Client: My target is the allosteric (dimerisation) domain-containing protein of 2-isopropylmalate synthase LeuA from Thermotoga: MGKIPVIKRNGEVVYIDQNSIKNFLGIFSTSQKVEKSFYLDSFKIESRGKKYRVEIVLKSSGGEKISGRSEGAGTEKNLPKLLGEAVVDAFNIEEDISIDDIRTVSLAGKEFVFVHVTFFRDGKERWKIGISLLEKDFLSSVISSVIDALSGIVQ

My starting design is a 91-residue minibinder: MSLVEKLKNLSPEEIIEKLKEPVKDPIALPRFKAELVKELNGGSDDELTVIQEYFPKEGKIIITLEDEEGDELIVEIYKDENGNVKKIIIL

The two are predicted to dock like this:
């Protein structure tokens, strides 16, 4: 065992004992728990009558799969929100989480999807913004942005 | 003739052309569904169920069209990493 160098952004190096970190990094010492993140594995949109039913499957780097569902009005404007709600459902979070806004933002010739979520924690209304690059398609980016926002909440 | 049977009578090229919009942008699904039903039969969009499944890692899209009579048309589309279509399977 040895000392692990931690290199800060300013170039400063701090050495820490591997044994003192090992239990704390139990989440990080396995490849599936170093950075607990999920990505979109698949989504399903069923349009029946005037309603959407959506299902999302997310996968972690460690191979864990979680899924969530939502349903509501089958309108074009509602679909991003329903998919976002399916992501919230997949994370099974104790707090009630509201997806308040979904926007595309252009910066330096690139497009991003911003998602604003709100929830109550410790008696206070809190918020998070999730962001992803619009690379493949809008709905996948909405899902990625919701995942980004929720990752900060579940910690 | 059911809506799905009318679709199956189209050439593969015509089927793919009609599905191009929701393949490119799934958010257009309600408009696509309503327009398709109107074009084919003048009926309500309630007569057609559309299911779209997207697997981004595989570049795979599956669109299932089902009418009230239970007839199905299934189109599987496989894209490469640049977004170009590699293969289409019509079932």
């Amino acid at each position: 065992m040895g000392k692990i160098p931690v290199i800060k952004r300013n170039g400063e190096v701090v050495y820490i004992d591997q044994n003192s970190i090992k239990n704390f990094l139990g989440i990080f010492s396995t490849s599936q728990k170093v950075e607990k993140s999920f990505y979109l594995d698949s989504f399903k949109i069923e349009s029946r009558g005037k309603k959407y039913r959506v299902e999302i499957v997310l996968k972690s780097s460690g191979g864990e799969k979680i899924s969530g569902r939502s349903e509501g009005a089958g309108t074009e404007k509602n679909l991003p929100k329903l998919l976002g709600e399916a992501v919230v459902d997949a994370f099974n979070i104790e707090e009630d989480i509201s997806i308040d806004d979904i926007r595309t933002v252009s910066l330096a010739g690139k497009e991003f999807v911003f998602v604003h979520v709100t929830f109550f924690r410790d008696g206070k209304e809190r918020w998070k913004i999730g962001i992803s690059l619009l690379e493949k398609d809008f709905l996948s980016s909405v899902i990625s942005s919701v995942i980004d926002a929720l990752s900060g909440i579940v910690q | 003739m059911s809506l799905v049977e009318k679709l199956k009578n189209l050439s593969p090229e015509e089927i793919i052309e009609k599905l191009k919009e929701p393949v490119k942008d799934p958010i257009a699904l309600p408009r696509f569904k309503a327009e398709l039903v109107k074009e084919l039969n003048g009926g309500s969009d309630d007569e057609l169920t559309v299911i779209q499944e997207y697997f981004p890692k595989e570049g795979k899209i599956i669109i299932t069209l089902e009418d009230e009579e239970g007839d199905e048309l299934i189109v599987e589309i496989y894209k490469d990493e640049n977004g170009n279509v590699k293969k289409i399977i019509i079932l």

Where does it sit?

Consultant: The binder's first strand pairs with a target strand, making backbone hydrogen bonds from V50, Q52 and Y54 to target S47, I45 and F43. Its third helix and the preceding loop lie against target Y52, E76, P80 and L139. All structures and binding outcomes here are predictions from modeled complexes, not measurements.

Client: What happens with Y54->V and P56->D?

Consultant: This candidate underperforms the start in silico by a wide margin. Originally, strand residue Y54 rests on target F43, and loop residue P56 on target L40. The variant cannot be placed reliably, so I can only infer that shrinking one side chain and charging the other suits this hydrophobic patch poorly.

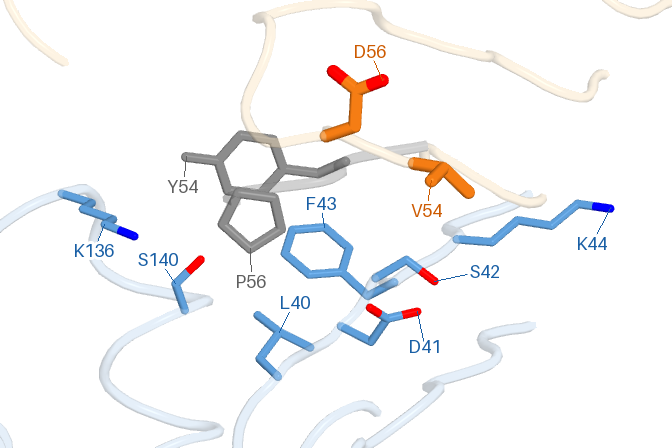
Y54->V and P56->D laid onto the earlier pose near target L40 and F43, with old side chains gray, new ones orange and target residues blue. Dashes in these pictures mark polar contacts in a single prediction; the text counts only contacts that most of the models share.

Client: And T49->S with F55->H, both in the first strand?

Consultant: The pair heavily underperforms in silico. S49 still meets target R48 and adds a hydrogen bond to E46, while H55 takes over the contact with target S42. Binder P26 loses target L139, but these modest changes hardly explain the drop.

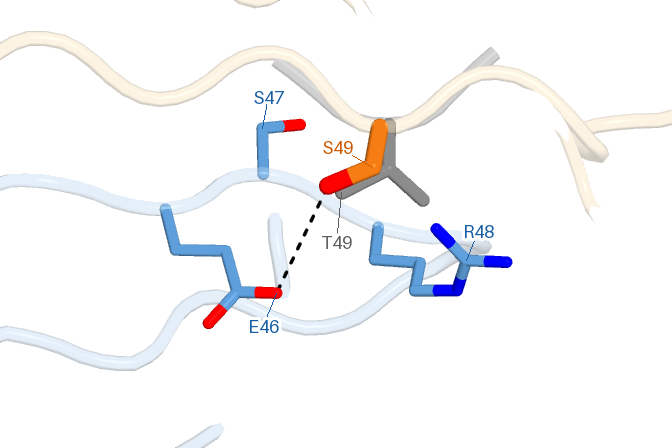
T49->S beside target E46, S47 and R48, with the old binder laid onto the new pose.

Client: How about E53->M with Y54->K?

Consultant: In silico, it underperforms severely. The original residues lie against target K44 and F43, and no dependable pose emerges without them. Removing an acid and adding a lysine near target K44 may be unfavorable, as may losing the ring.

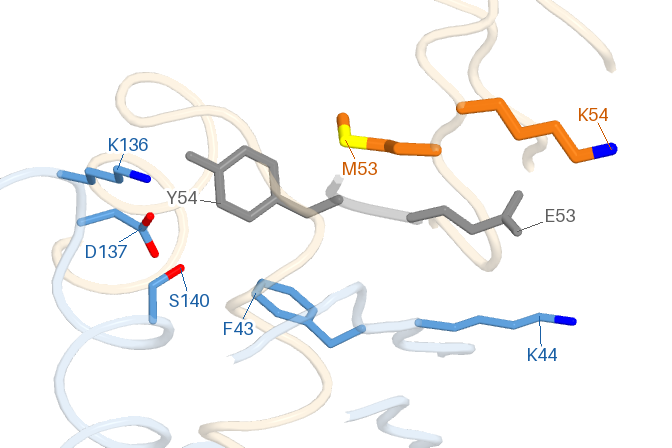
E53->M and Y54->K laid onto the earlier pose near target F43 and K44.

Client: What about K33->Q in the third helix, with Y54->W?

Consultant: That ties with the start, which remains the running best. Although the pose shifts, W54 keeps both the backbone bond and the packing with target F43, suggesting that another aromatic can serve. Q33 still hydrogen bonds to target S47, but no longer to G49.

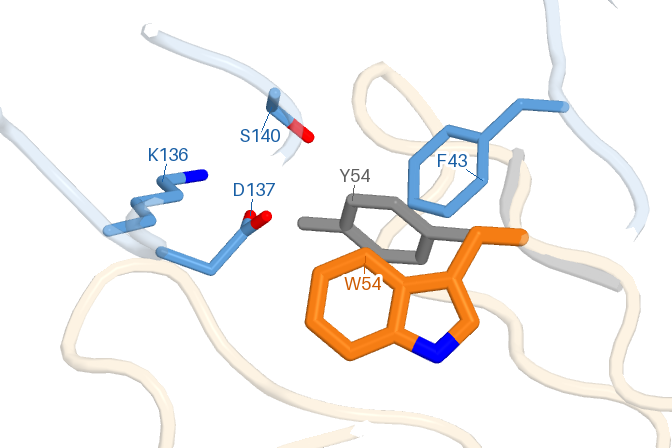
Y54->W near target F43, K136, D137 and S140.

Client: And E53->D with Y54->N?

Consultant: This one greatly underperforms in silico, with no trustworthy pose. Both side chains become shorter and might fail to reach target K44 and F43, though their effects cannot be separated.

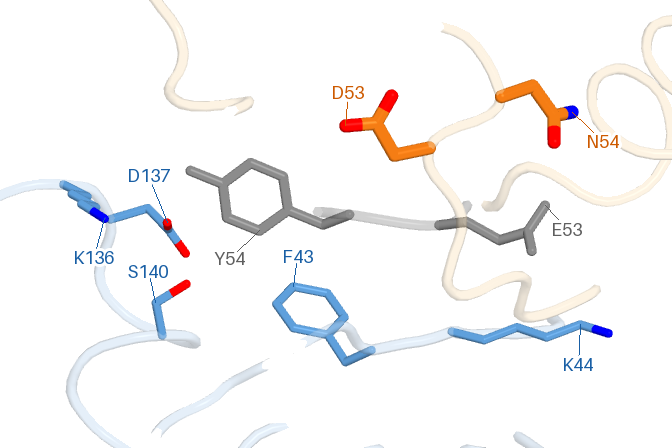
E53->D and Y54->N laid onto the earlier pose near target F43 and K44.

Client: What do R31->W and K57->E do?

Consultant: They leave performance about level and are not kept. In the third helix, W31 trades a salt bridge with target E76 for packing against it. Loop residue 57 goes from leaning on target Y39 to hydrogen bonding with it, and forms a salt bridge with target K33, but brings its negative charge near target D41. Gains and costs may cancel.

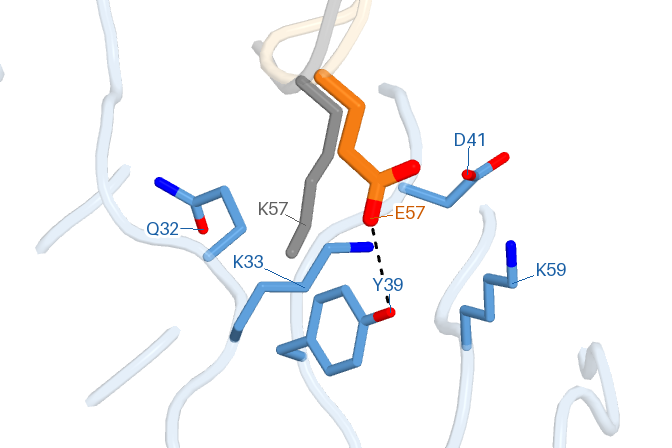
K57->E near target K33, Y39 and D41, with the old binder laid onto the new pose.

Client: How does V50->A with F55->V fare?

Consultant: It underperforms sharply in silico. A50 preserves the backbone bond to target S47, but V55 only grazes target D41 and S42, where phenylalanine rested on S42. Binder P30 also leaves target T75 and E76. Strand pairing may need more side-chain bulk to support it.

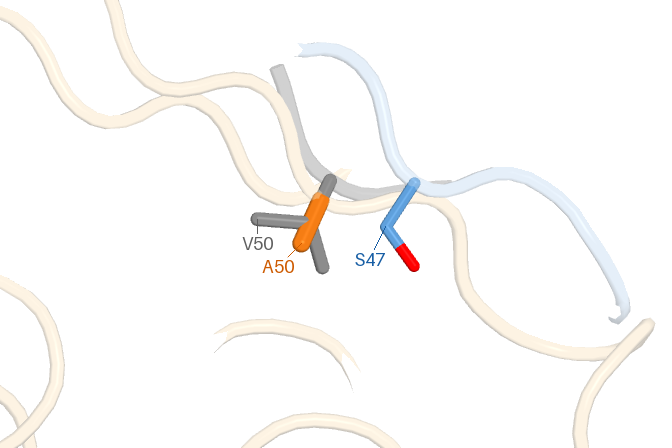
V50->A beside target S47, with the old binder laid onto the new pose.

Client: And P30->S with K79->F?

Consultant: This candidate outperforms the start in silico and becomes the running best. Helix residue P30 lay against target Y52, T75 and E76, whereas S30 makes a backbone hydrogen bond to Y52, plausibly because serine has the amide hydrogen that proline lacks. In the third strand, F79 reaches target N23, where lysine had no lasting contact. Binder P12, I16 and V23 also gain target K8, I16 and I21, respectively. The interface broadens, but neither substitution can take sole credit.

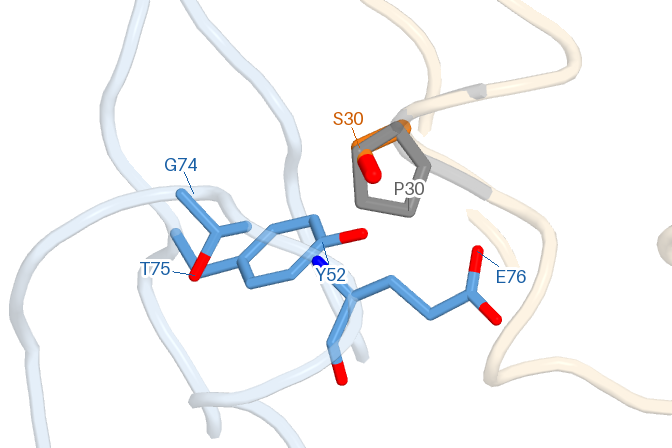
P30->S near target Y52, G74, T75 and E76, with the old binder laid onto the new pose.

Client: Building on that, what about L29->I and E53->K?

Consultant: The result matches the running best, which stays. I29 touches target I45 and Y52 as leucine did, and K53 still lies along target K44. With the charge reversed, this suggests that an acid at binder position 53 is not essential.

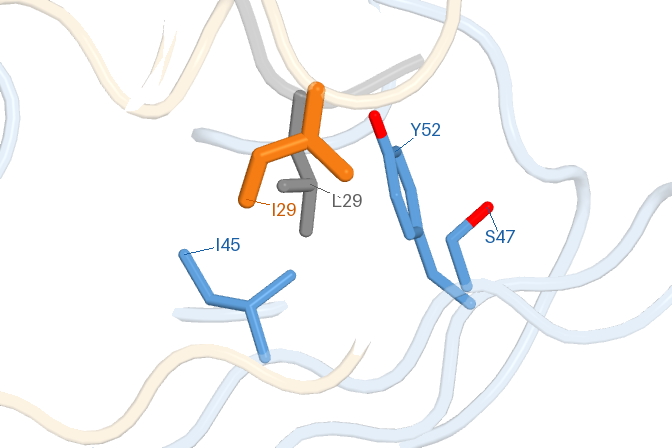
L29->I beside target I45, S47 and Y52.

Client: And T49->S with V50->Y?

Consultant: Together they underperform badly in silico. Binder position 49 exchanges its hydrogen bond and packing with target R48 for a hydrogen bond to E46. Y50 keeps the backbone pairing, but the second helix loses target K8 and I21 while gaining S20 and F24. That rearrangement may be the cost.

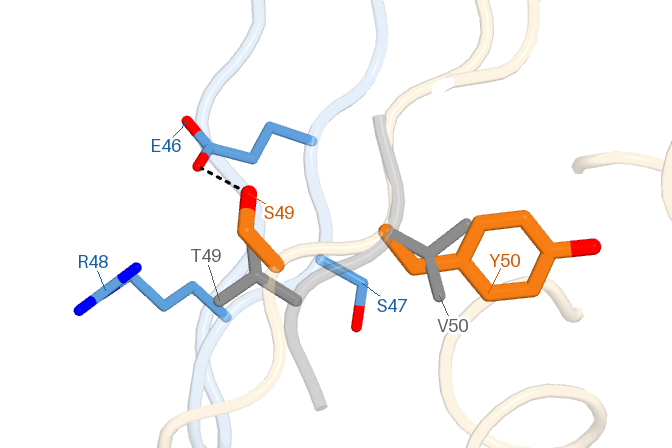
T49->S and V50->Y along target E46, S47 and R48.

Client: What about I89->Q and L91->F in the fourth strand?

Consultant: There is little change in silico, and neither is adopted. I89 touched target I7 and L91 touched target R9, while their replacements hold no steady contact. Those side-chain contacts therefore seem dispensable.

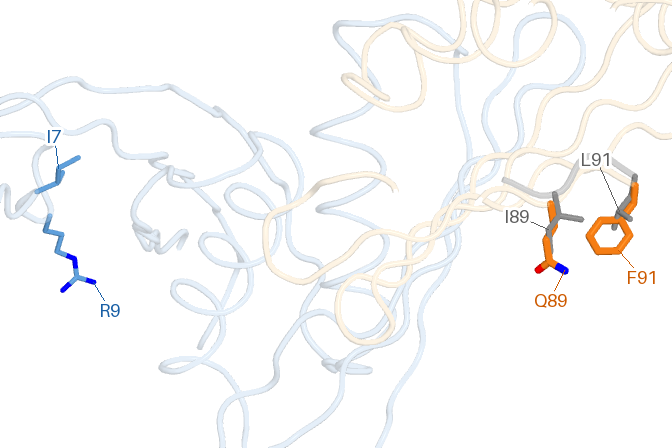
I89->Q and L91->F near target I7 and R9.

Client: How about P26->F with E53->D?

Consultant: It underperforms the running best in silico. Loop residue P26 nestled among target F24, F43 and L139; F26 keeps F43 but otherwise meets target I27 and D137. D53 still touches target K44. The second helix loses contacts, perhaps because a bulkier, less constrained loop seats it differently.

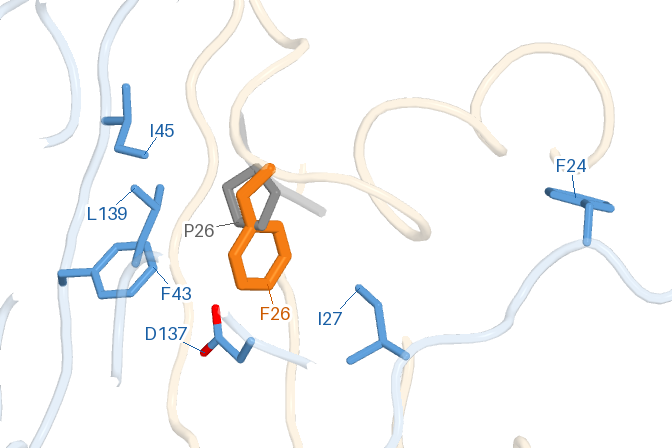
P26->F among target F24, I27, F43, D137 and L139.

Client: And L29->T with K33->S?

Consultant: That candidate underperforms by a large margin in silico. T29 touches target S47 and Y52 but loses I45. S33 only brushes target S47, giving up lysine's hydrogen bonds to S47 and G49. Short polar side chains probably leave the third helix poorly anchored.

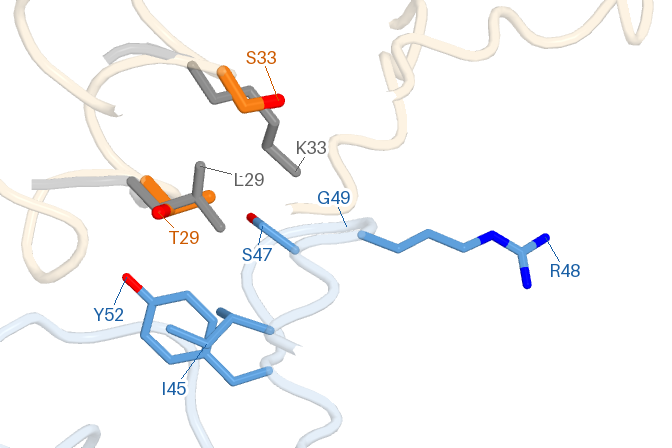
L29->T and K33->S near target I45, S47, G49 and Y52.

Client: What comes of P12->E and Q52->N?

Consultant: In silico, they underperform steeply. P12, in the second helix, lay against target V6, K8 and V14, while E12 finds no stable partner. N52 retains the backbone bond to target I45, but the pose moves and contacts with target I16 and I21 disappear. A charge may suit that valine-rich surface poorly, although N52 could contribute.

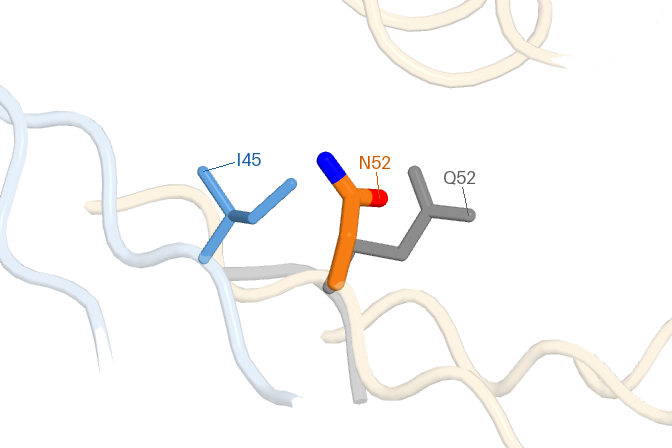
Q52->N beside target I45.

Client: And Q52->F with K57->E?

Consultant: This pair outperforms the running best in silico, and both are carried forward. F52 keeps the backbone bond to target I45 and adds packing against target L25 and F43, a natural setting for a nonpolar ring. E57 replaces packing on target Y39 with a hydrogen bond and forms a salt bridge with target K59, though D41 remains close. K57->E appeared in an earlier tie, which hints at F52 as the main contributor without isolating it.

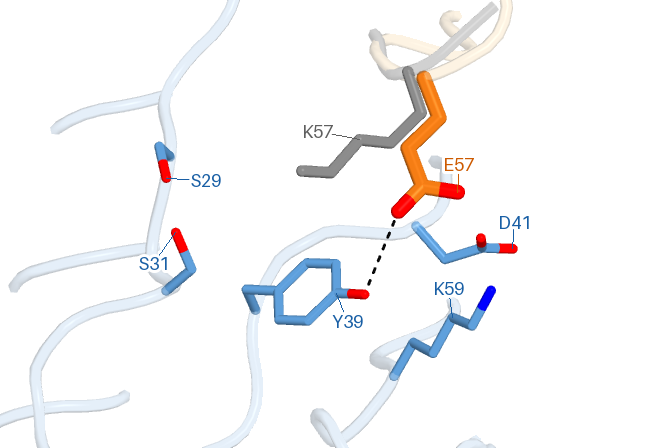
K57->E near target Y39, D41 and K59.

Client: From there, what about L29->E and P56->E?

Consultant: They underperform drastically in silico. E29 retains target S47 but loses I45 and Y52, and neighboring binder S30 loses hydrogen bonds. E56 leaves target L40 for packing and a backbone bond with D41. Acids seem poor replacements at these hydrophobic contacts.

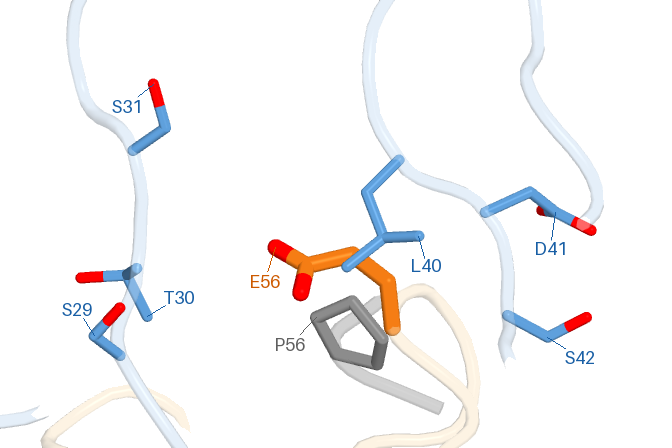
P56->E near target L40, D41 and S42.

Client: And L29->F with F55->V?

Consultant: This candidate strongly underperforms in silico. F29 still touches target I45, S47 and Y52, but its backbone bond to Y52 is gone, as are the bonds from binder S30 to target S47 and G74. V55 still meets target S42. The larger ring may displace the helix, though F55->V also featured in an earlier large drop.

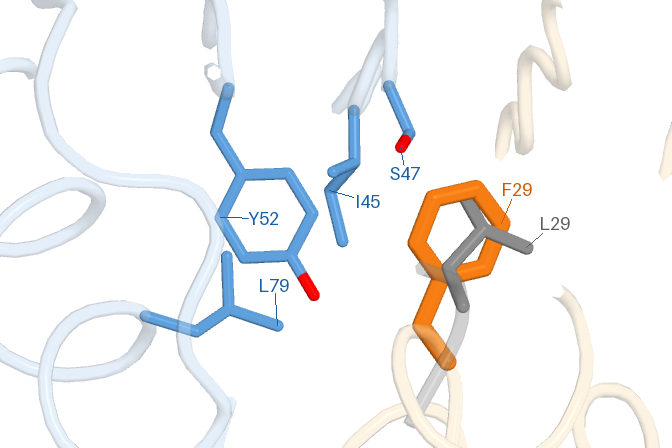
L29->F among target I45, S47, Y52 and L79.

Client: Which design is best overall?

Consultant: The one carrying P30->S, Q52->F, K57->E and K79->F, which far outperforms the start in silico and has a confidently predicted interface: MSLVEKLKNLSPEEIIEKLKEPVKDPIALSRFKAELVKELNGGSDDELTVIFEYFPEEGKIIITLEDEEGDELIVEIYFDENGNVKKIIIL

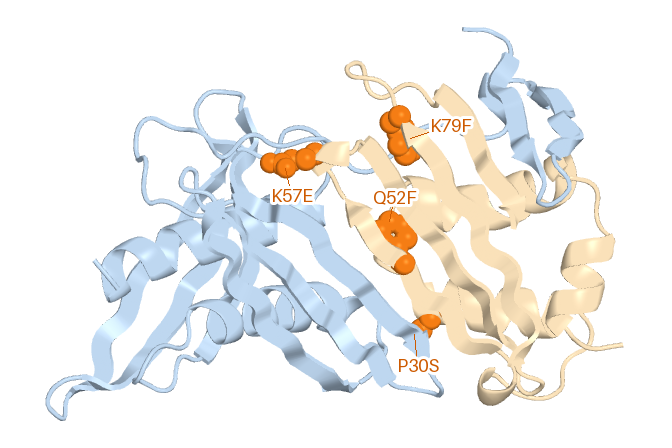
The final complex, with the target pale blue, the binder pale orange and side chains that differ from the start as orange spheres.

Client: So what does this target want from a binder?

Consultant: The predictions favor a strand paired with target F43, I45 and S47, carrying phenylalanine at binder position 52 and an aromatic at 54 to cover target L25 and F43. They favor keeping binder T49, V50, F55 and P56 around them, while position 53 accepts a long side chain of either charge, as does 57.

In the third helix, they favor leucine or isoleucine at 29 against target I45 and Y52, serine at 30, and a long hydrogen-bond donor at 33 to reach target S47. Binder P12, I16, V23 and P26 extend the nonpolar contact, and the fourth strand pairs with target P5, I7 and R9, where side chains 89 and 91 seem to matter little. F79 shows no steady contact in the final model, so its role is uncertain.

The predictions disfavor candidates that lose the ring at binder position 54, replace F55, shorten 33 to serine, put acids at 12 or 56, or make 29 polar or aromatic. Because the substitutions all come in pairs, these single-position preferences remain inferences.